User: A phenylalanine juts from a loop of my target, the ribonuclease VapC from Candidatus Uhrbacteria. How does this 63-residue minibinder meet the surface around it?

Target: MTYLLDTDVVIDHLRKRQRLHDEVIATGCGISMLSWGELAYGAQKSSFPETSMAVVDDFLRENGVALVELSREIMRAYAHERARLEKKGEGLDQFDLLIAATALAHSLILVTRNTKHFSRIEGLRLAGE

Starting binder: MTNDEAYKKIVELLDKALKEKGLEEYLEEAYEEAKRFLPGDGPVTEEEVQNAVDEIVEEIESR

Structure prediction before any mutation:
Amino acid sequence: MTYLLDTDVVIDHLRKRQRLHDEVIATGCGISMLSWGELAYGAQKSSFPETSMAVVDDFLRENGVALVELSREIMRAYAHERARLEKKGEGLDQFDLLIAATALAHSLILVTRNTKHFSRIEGLRLAGE
Amino acid sequence: MTNDEAYKKIVELLDKALKEKGLEEYLEEAYEEAKRFLPGDGPVTEEEVQNAVDEIVEEIESR
Repeated sequence: MTYLLDTDVVIDHLRKRQRLHDEVIATGCGISMLSWGELAYGAQKSSFPETSMAVVDDFLRENGVALVELSREIMRAYAHERARLEKKGEGLDQFDLLIAATALAHSLILVTRNTKHFSRIEGLRLAGE
Repeated sequence: MTNDEAYKKIVELLDKALKEKGLEEYLEEAYEEAKRFLPGDGPVTEEEVQNAVDEIVEEIESR
């Protein structure tokens, strides 16, 4: 597993706004538990919650997308970056911090539409899709 | 447009297109398939609506 997909990249792919590159899928990718939660929330808000969730589940299964569980290592990375950024007055949303912490703890490249937003995270490797 | 508005529009366009092509037997299936083009809560664009209709009609025509 080389890539961690941010929520916005998955949404754009599923909405056919901008598809994921075949190389990202073929090399190996996952999503954090936080991105899964955001996708599930979007499904619950849709006109067809069960169908919307099935579309998400089908995407994960068909493309071999790993679901990355939370861990103490992730939470340590999260706590470190949150404290560092707050001292600088540059705080990020907690979900974004946990997604970034997942990528840091697993040494993954975060794929996101919002590279400027995440560039404040020290040591985080970024790819724009 | 909202997710609900988009679905209604997709259904209207599917109904017209499939009836014009003599493919009414597939309408129920097309309506169910349309739900899969609306993941999440919106907003949905006119382009997304038309793309969903085109993909569903093309798939049915390919059978």

Expert: Every structure and effect described here is predicted, and none rests on a binding measurement. That phenylalanine, Phe48, lies against binder Tyr7 and Lys35, while binder Asn3 and Asp4 hydrogen-bond to its neighbour Ser47. Binder Pro39 rests on target Leu14 and Arg15. The binder's Asp41, Glu48 and Glu55 pair with basic target residues, and its Arg36 pairs with target Asp58.

User: Does N3K improve or worsen binding to the target?

Expert: It is predicted to worsen it. Asn3, in the binder's first helix, sits against target Ser47 and hydrogen-bonds to its backbone. With lysine, no reliable binding arrangement emerges. A long, positive side chain may be unwelcome near this basic surface. The starting design remains the parent sequence.

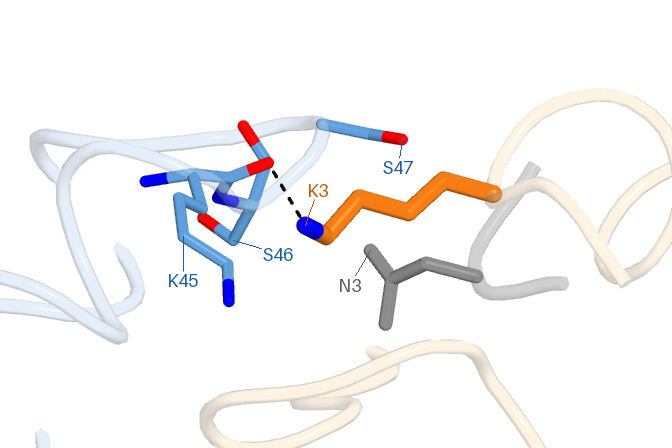
N3K is shown with the old side chain in gray, the new one in orange, and target Lys45, Ser46 and Ser47 in blue. Here and below, any dashes link polar atoms that lie close in one sampled model; a bond that most other predictions lack is treated as absent in the text.

User: Is binding enhanced by E55L?

Expert: No, it is predicted to be diminished. Glu55, in the binder's third helix, forms a salt bridge with target Lys16. Leucine cannot supply that charge pairing, which may be why the variant has no dependable placement on the target. Glu55 stays.

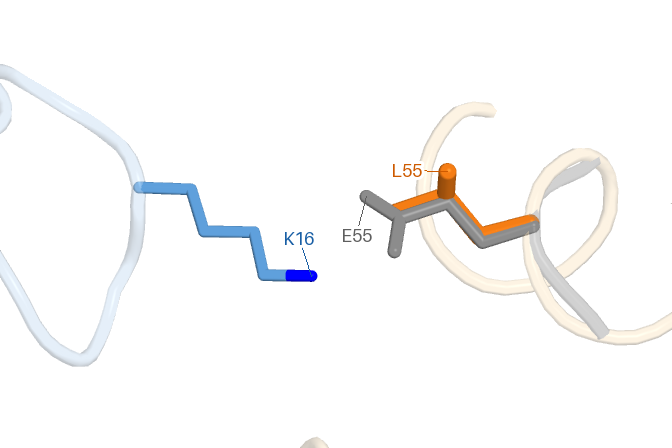
E55L is shown beside target Lys16.

User: Pick the word for binding with N3G: stronger or weaker?

Expert: Stronger, in the prediction. Gly3 gives up asparagine's contacts with target Ser47 and only grazes target Arg15. Elsewhere, binder Phe37 gains a backbone hydrogen bond to Arg15, and binder Arg36 settles against target Lys16 despite their like charges. Removing the side chain may let the binder seat itself differently, in a way that bulky lysine does not. N3G joins the parent sequence.

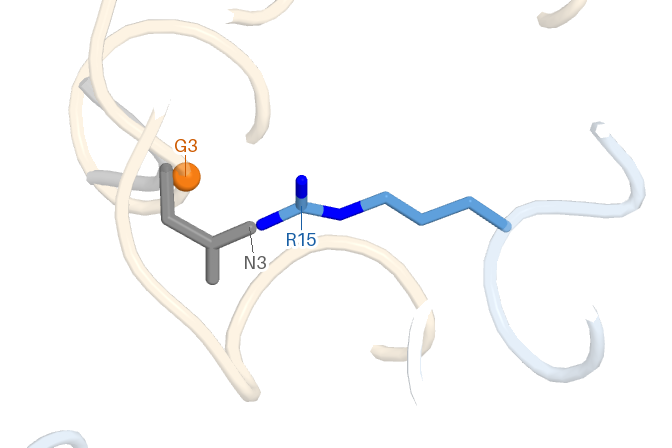
N3G is shown with target Arg15.

User: Can you tell me whether E48M improves or worsens binding?

Expert: It worsens predicted binding greatly. In the parent sequence, Glu48 on the third helix makes a salt bridge with target Arg17. Methionine leaves the complex uncertain, perhaps because its flexible, neutral side chain removes that pairing and offers nothing in exchange. The mutation is dropped.

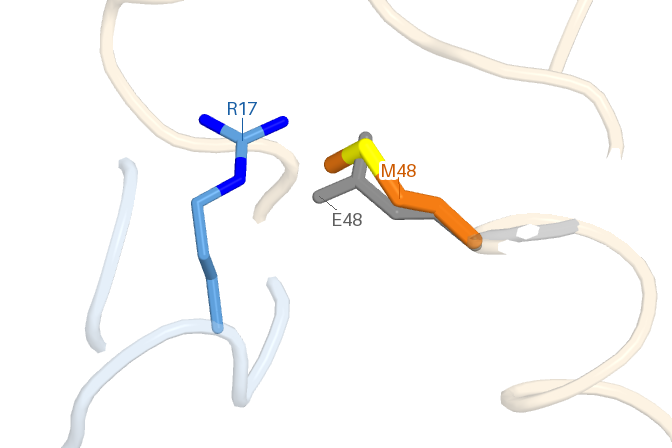
E48M is shown next to target Arg17.

User: Does V44I enhance binding?

Expert: No, computed binding is essentially unaltered. Val44, in the binder's loop, just brushes target Arg15 and Arg17. The larger isoleucine makes fuller contact with Arg15, but binder Phe37 loses its backbone bond to that residue, and binder Asp4 no longer nestles against target Ser47. Gain and losses may cancel, and Val44 is retained.

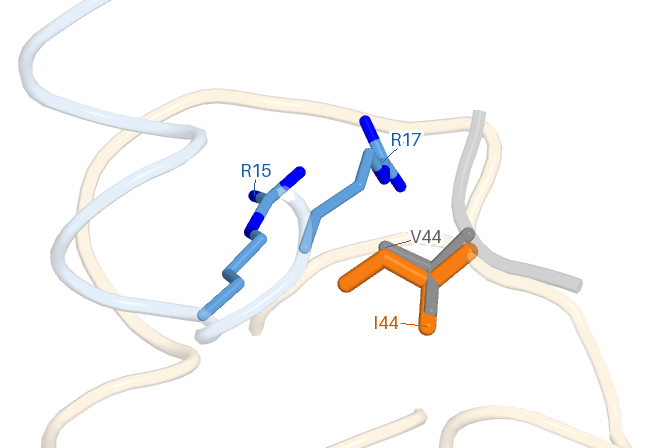
V44I is shown with target Arg15 and Arg17.

User: Is binding stronger or weaker with R36L?

Expert: Much weaker, as modelled. Arg36, on the binder's second helix, lies along target Leu14 and Lys16 and hydrogen-bonds to the Leu14 backbone. Leucine removes the like charge near Lys16, yet the variant finds no convincing fit. Arginine's reach and hydrogen bonding probably outweigh that repulsion, and it stays.

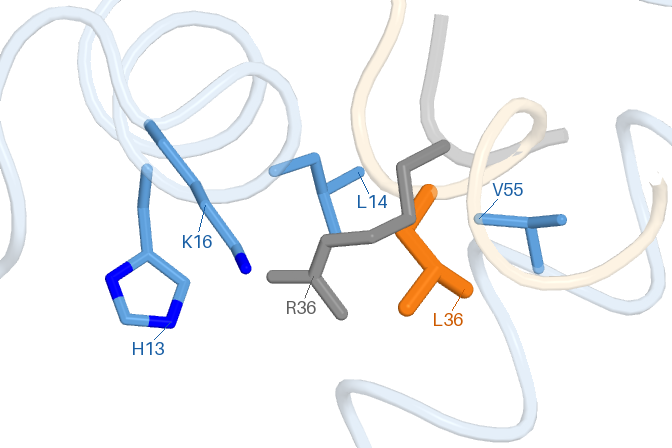
R36L is shown among target His13, Leu14, Lys16 and Val55.

User: Does the F37E mutation improve or worsen binding to the target?

Expert: It is predicted to worsen it by a wide margin. Phe37, also on the binder's second helix, leans on target Arg15 and bonds to it through the backbone. Glutamate might seem a natural partner for arginine, but the binder can no longer be placed with confidence. The ring's packing seems to matter more than an opposite charge, so Phe37 is kept.

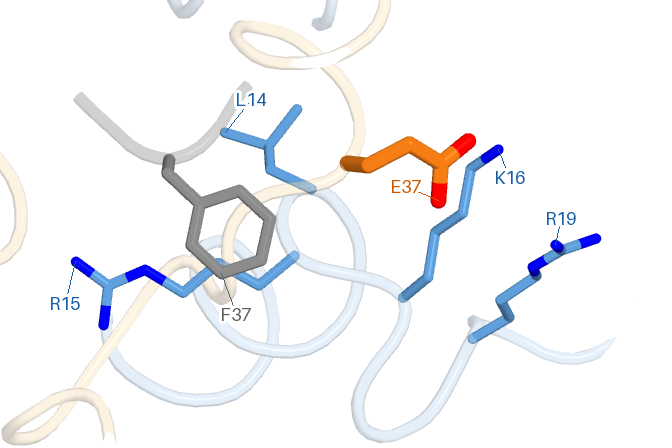
F37E is shown with target Leu14, Arg15, Lys16 and Arg19.

User: Is binding enhanced in the P43G round?

Expert: No, it is expected to be diminished. Either residue at this loop position makes a backbone hydrogen bond to target Arg17. Binder Glu33 gains a salt bridge with target Lys16, and binder Gly42 and Val44 gain contacts with target Arg15, while binder Phe37 and Asp41 lose their backbone bonds to it. This exchange does not clearly explain the result, though glycine may loosen a loop that proline stiffens. Pro43 remains.

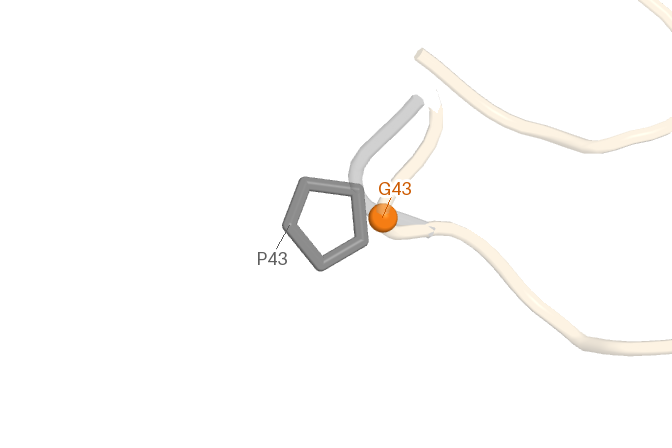
P43G is shown with no target residue near enough to draw.

User: Stronger or weaker binding for K35R?

Expert: Neither; the predictions are about equal. Lysine and arginine both reach from the binder's second helix to target Thr51, as suits two long, positive side chains. Binder Lys8 adds a hydrogen bond to target Ser47 and binder Val44 meets target Arg15, without evident benefit. The parent sequence keeps Lys35.

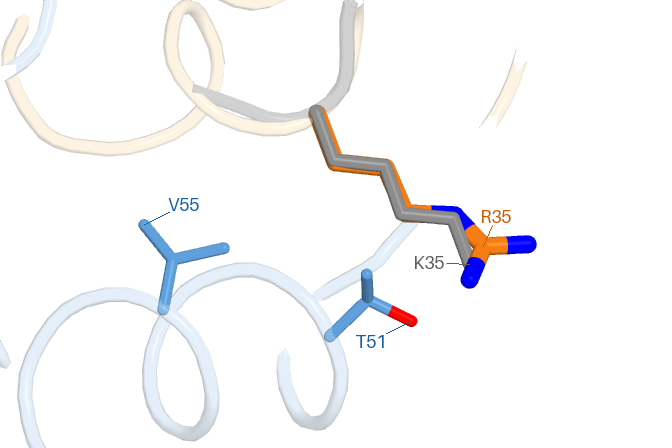
K35R is shown beside target Thr51 and Val55.

User: Does P39Y improve or worsen binding?

Expert: It improves predicted binding. Pro39, in the binder's loop, touches target Leu14, Val55 and Val56, with a backbone bond to Arg15. Tyrosine spreads across target Leu14, Arg15, Leu39, Gly42, Ala43, Ser52 and Val56, and hydrogen-bonds to the backbone of target Leu39. A large ring with a polar tip plausibly suits this mostly nonpolar recess with its accessible backbone.

The binder also shifts. Its Lys35 meets target Phe48, its Arg36 meets target Thr51, and its Asp4 leaves target Ser46 and rearranges its bonding to Ser47. P39Y is carried forward with N3G.

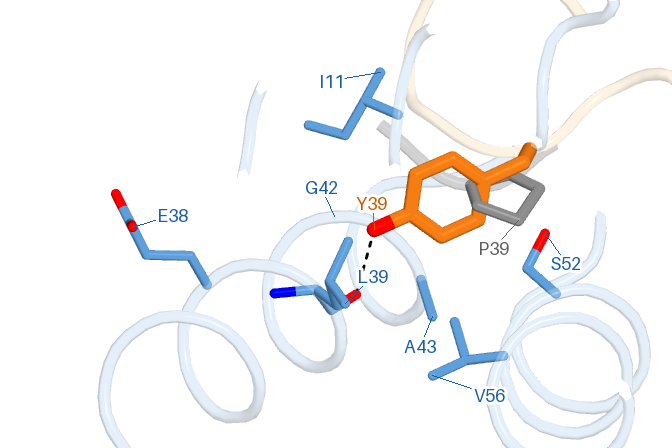
P39Y is shown among target Ile11, Glu38, Leu39, Gly42, Ala43, Ser52 and Val56.

User: Is binding enhanced by K35N?

Expert: No, it is sharply diminished in the prediction. Binder Lys35 now lies against both Phe48 and Thr51 of the target, and with asparagine no trustworthy complex forms. The short amide lacks both lysine's charge and its long hydrocarbon stem, either of which could matter beside an aromatic ring. Lys35 stays.

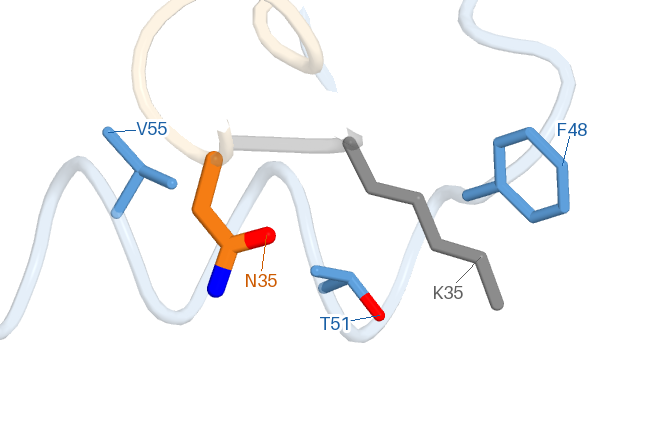
K35N is shown with target Phe48, Thr51 and Val55.

User: Which word fits binding with E48G, stronger or weaker?

Expert: Weaker, as computed. In the current parent sequence, Glu48 forms a salt bridge with target Arg15, whereas glycine makes no lasting contact with the target. Losing the bridge is a likely cause, and glycine may also destabilize the helix. The mutation is not kept.

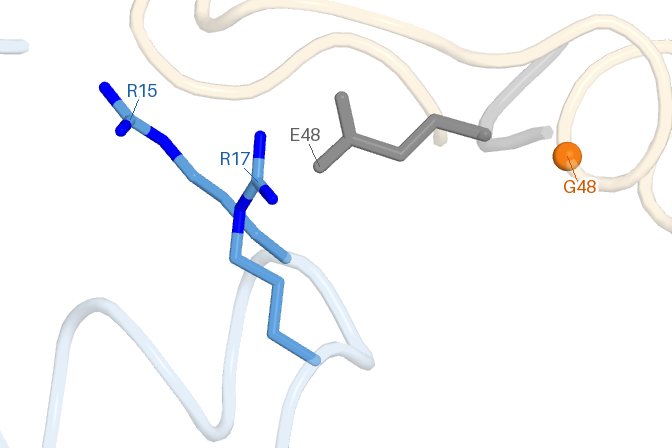
E48G is shown near target Arg15 and Arg17.

User: Does K35F help or hurt binding?

Expert: It is predicted to hurt it badly. A ring could in principle stack on target Phe48, but lysine's contacts with Phe48 and Thr51 give way to an unresolved binding arrangement. Phenylalanine may be too broad and rigid here, or the charge may be missed. The parent sequence is unchanged.

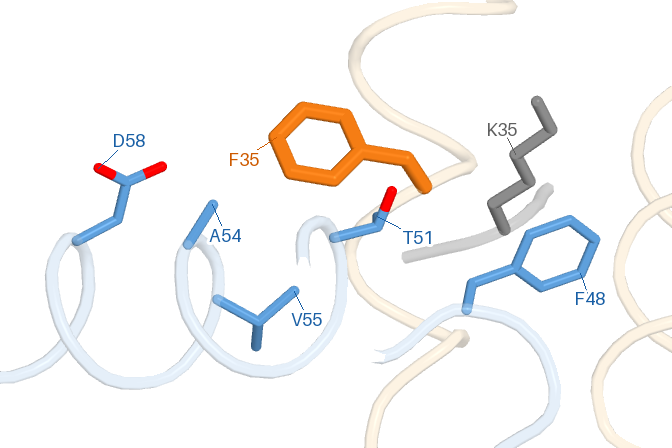
K35F is shown with target Phe48, Thr51, Ala54, Val55 and Asp58.

User: Does the K35V mutation enhance binding?

Expert: No, modelled binding is greatly diminished. The variant has no well-defined position on the target. Short, branched and uncharged, valine probably cannot span target Phe48 and Thr51 as lysine does, and it is less comfortable in a helix. It is set aside.

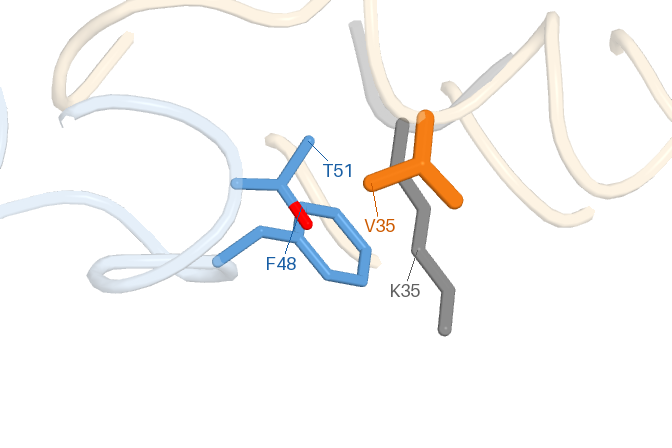
K35V is shown beside target Phe48 and Thr51.

User: Is the E48Y variant's binding stronger or weaker?

Expert: Stronger, according to the prediction. Binder position 48 trades its salt bridge with target Arg15 for contact with target Lys16, whose long side chain offers a surface for an aromatic ring. The binder's loop also gains backbone hydrogen bonds, from Gly40 to target Ser46 and from Gly42 to target Arg15. The charge therefore seems dispensable when other contacts replace it, something methionine and glycine apparently fail to achieve. E48Y enters the parent sequence.

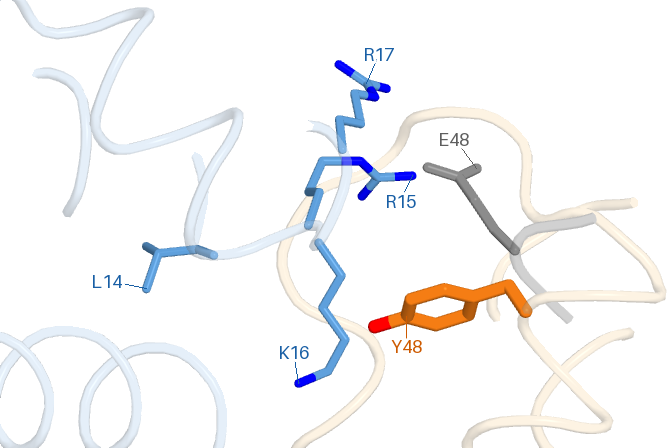
E48Y is shown with target Leu14, Arg15, Lys16 and Arg17.

User: Can you tell me whether K35L improves or worsens binding?

Expert: It worsens computed binding severely. Leucine still touches target Phe48 and Thr51, while binder Leu38 gains a backbone bond to target Ser46 and binder Asp4 loses a hydrogen bond to target Ser47. These modest changes do not explain so large a drop, but they suggest that nonpolar contact alone is insufficient here. Lys35 is retained.

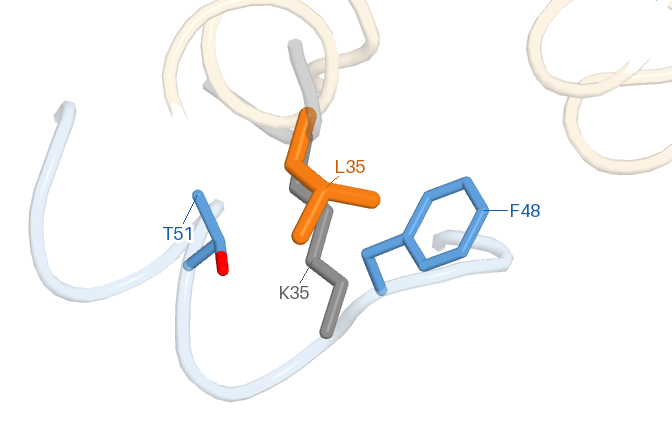
K35L is shown next to target Phe48 and Thr51.

User: Is binding enhanced by D41E?

Expert: No, it is expected to fall steeply. Asp41, in the binder's loop, sits against target Lys45 in a salt bridge. Glutamate preserves the charge, yet the binder's placement becomes unreliable. Its extra methylene may misplace the carboxylate or disturb the loop's shape. Asp41 stays.

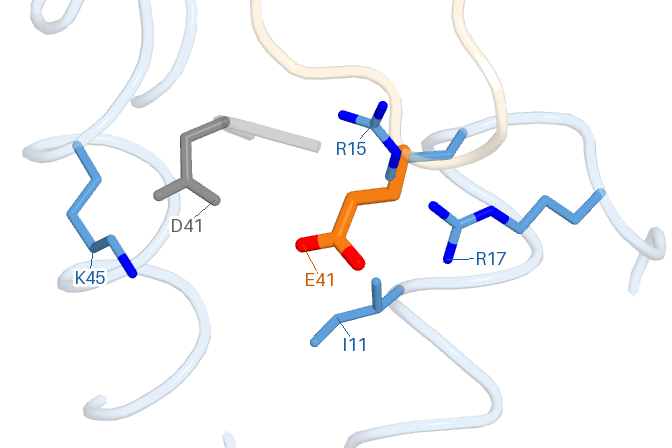
D41E is shown with target Ile11, Arg15, Arg17 and Lys45.

User: And for the E5Q round, stronger or weaker?

Expert: Neither; predicted binding is about equal. Neither glutamate nor glutamine at this spot on the binder's first helix keeps in contact with the target, which probably explains the indifference. Glu5 remains.

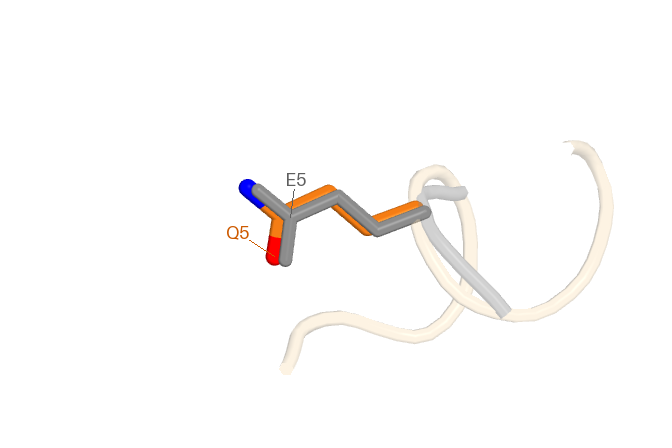
E5Q is shown with no target residue close enough to include.

User: Which design comes out best, and what does this target want from a binder?

Expert: The best design carries N3G, P39Y and E48Y. It is predicted to bind far better than the start, with a confidently modelled interface.

Final binder: MTGDEAYKKIVELLDKALKEKGLEEYLEEAYEEAKRFLYGDGPVTEEYVQNAVDEIVEEIESR

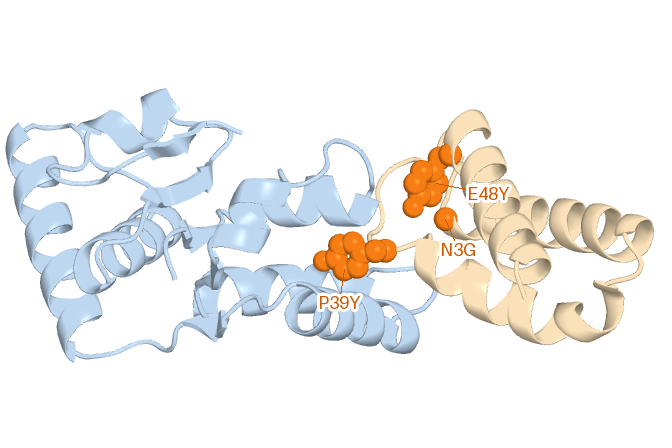
The whole final complex is shown with the target in pale blue, the binder in pale orange, and side chains that differ from the start as orange spheres.

The predictions favor tyrosine at binder position 39, filling the recess around target Leu14, Ala43 and Val56 and bonding to the backbone there. They also favor tyrosine at binder position 48, against target Lys16, and glycine at position 3, whose benefit appears indirect.

On the binder's second helix, they favor long, positive side chains: Lys35 against target Phe48 and Thr51, and Arg36, which ends up paired with target Asp58. Arginine is also tolerated at position 35, at least before P39Y. Binder Phe37 supplies a ring that finishes against target Lys16. In the binder's loop, the preference is for short, acidic Asp41 facing target Lys45 and for rigid Pro43, with the loop's backbone bonding to target Arg15 and Ser46.

The predictions argue against asparagine or the hydrophobic residues tried at binder position 35, lysine at 3, leucine at 36 or 55, glutamate at 37 or 41, glycine at 43, and methionine or glycine at 48. Although much of this site is basic, they favor side chains whose length and shape fit it over those that merely carry the opposite charge.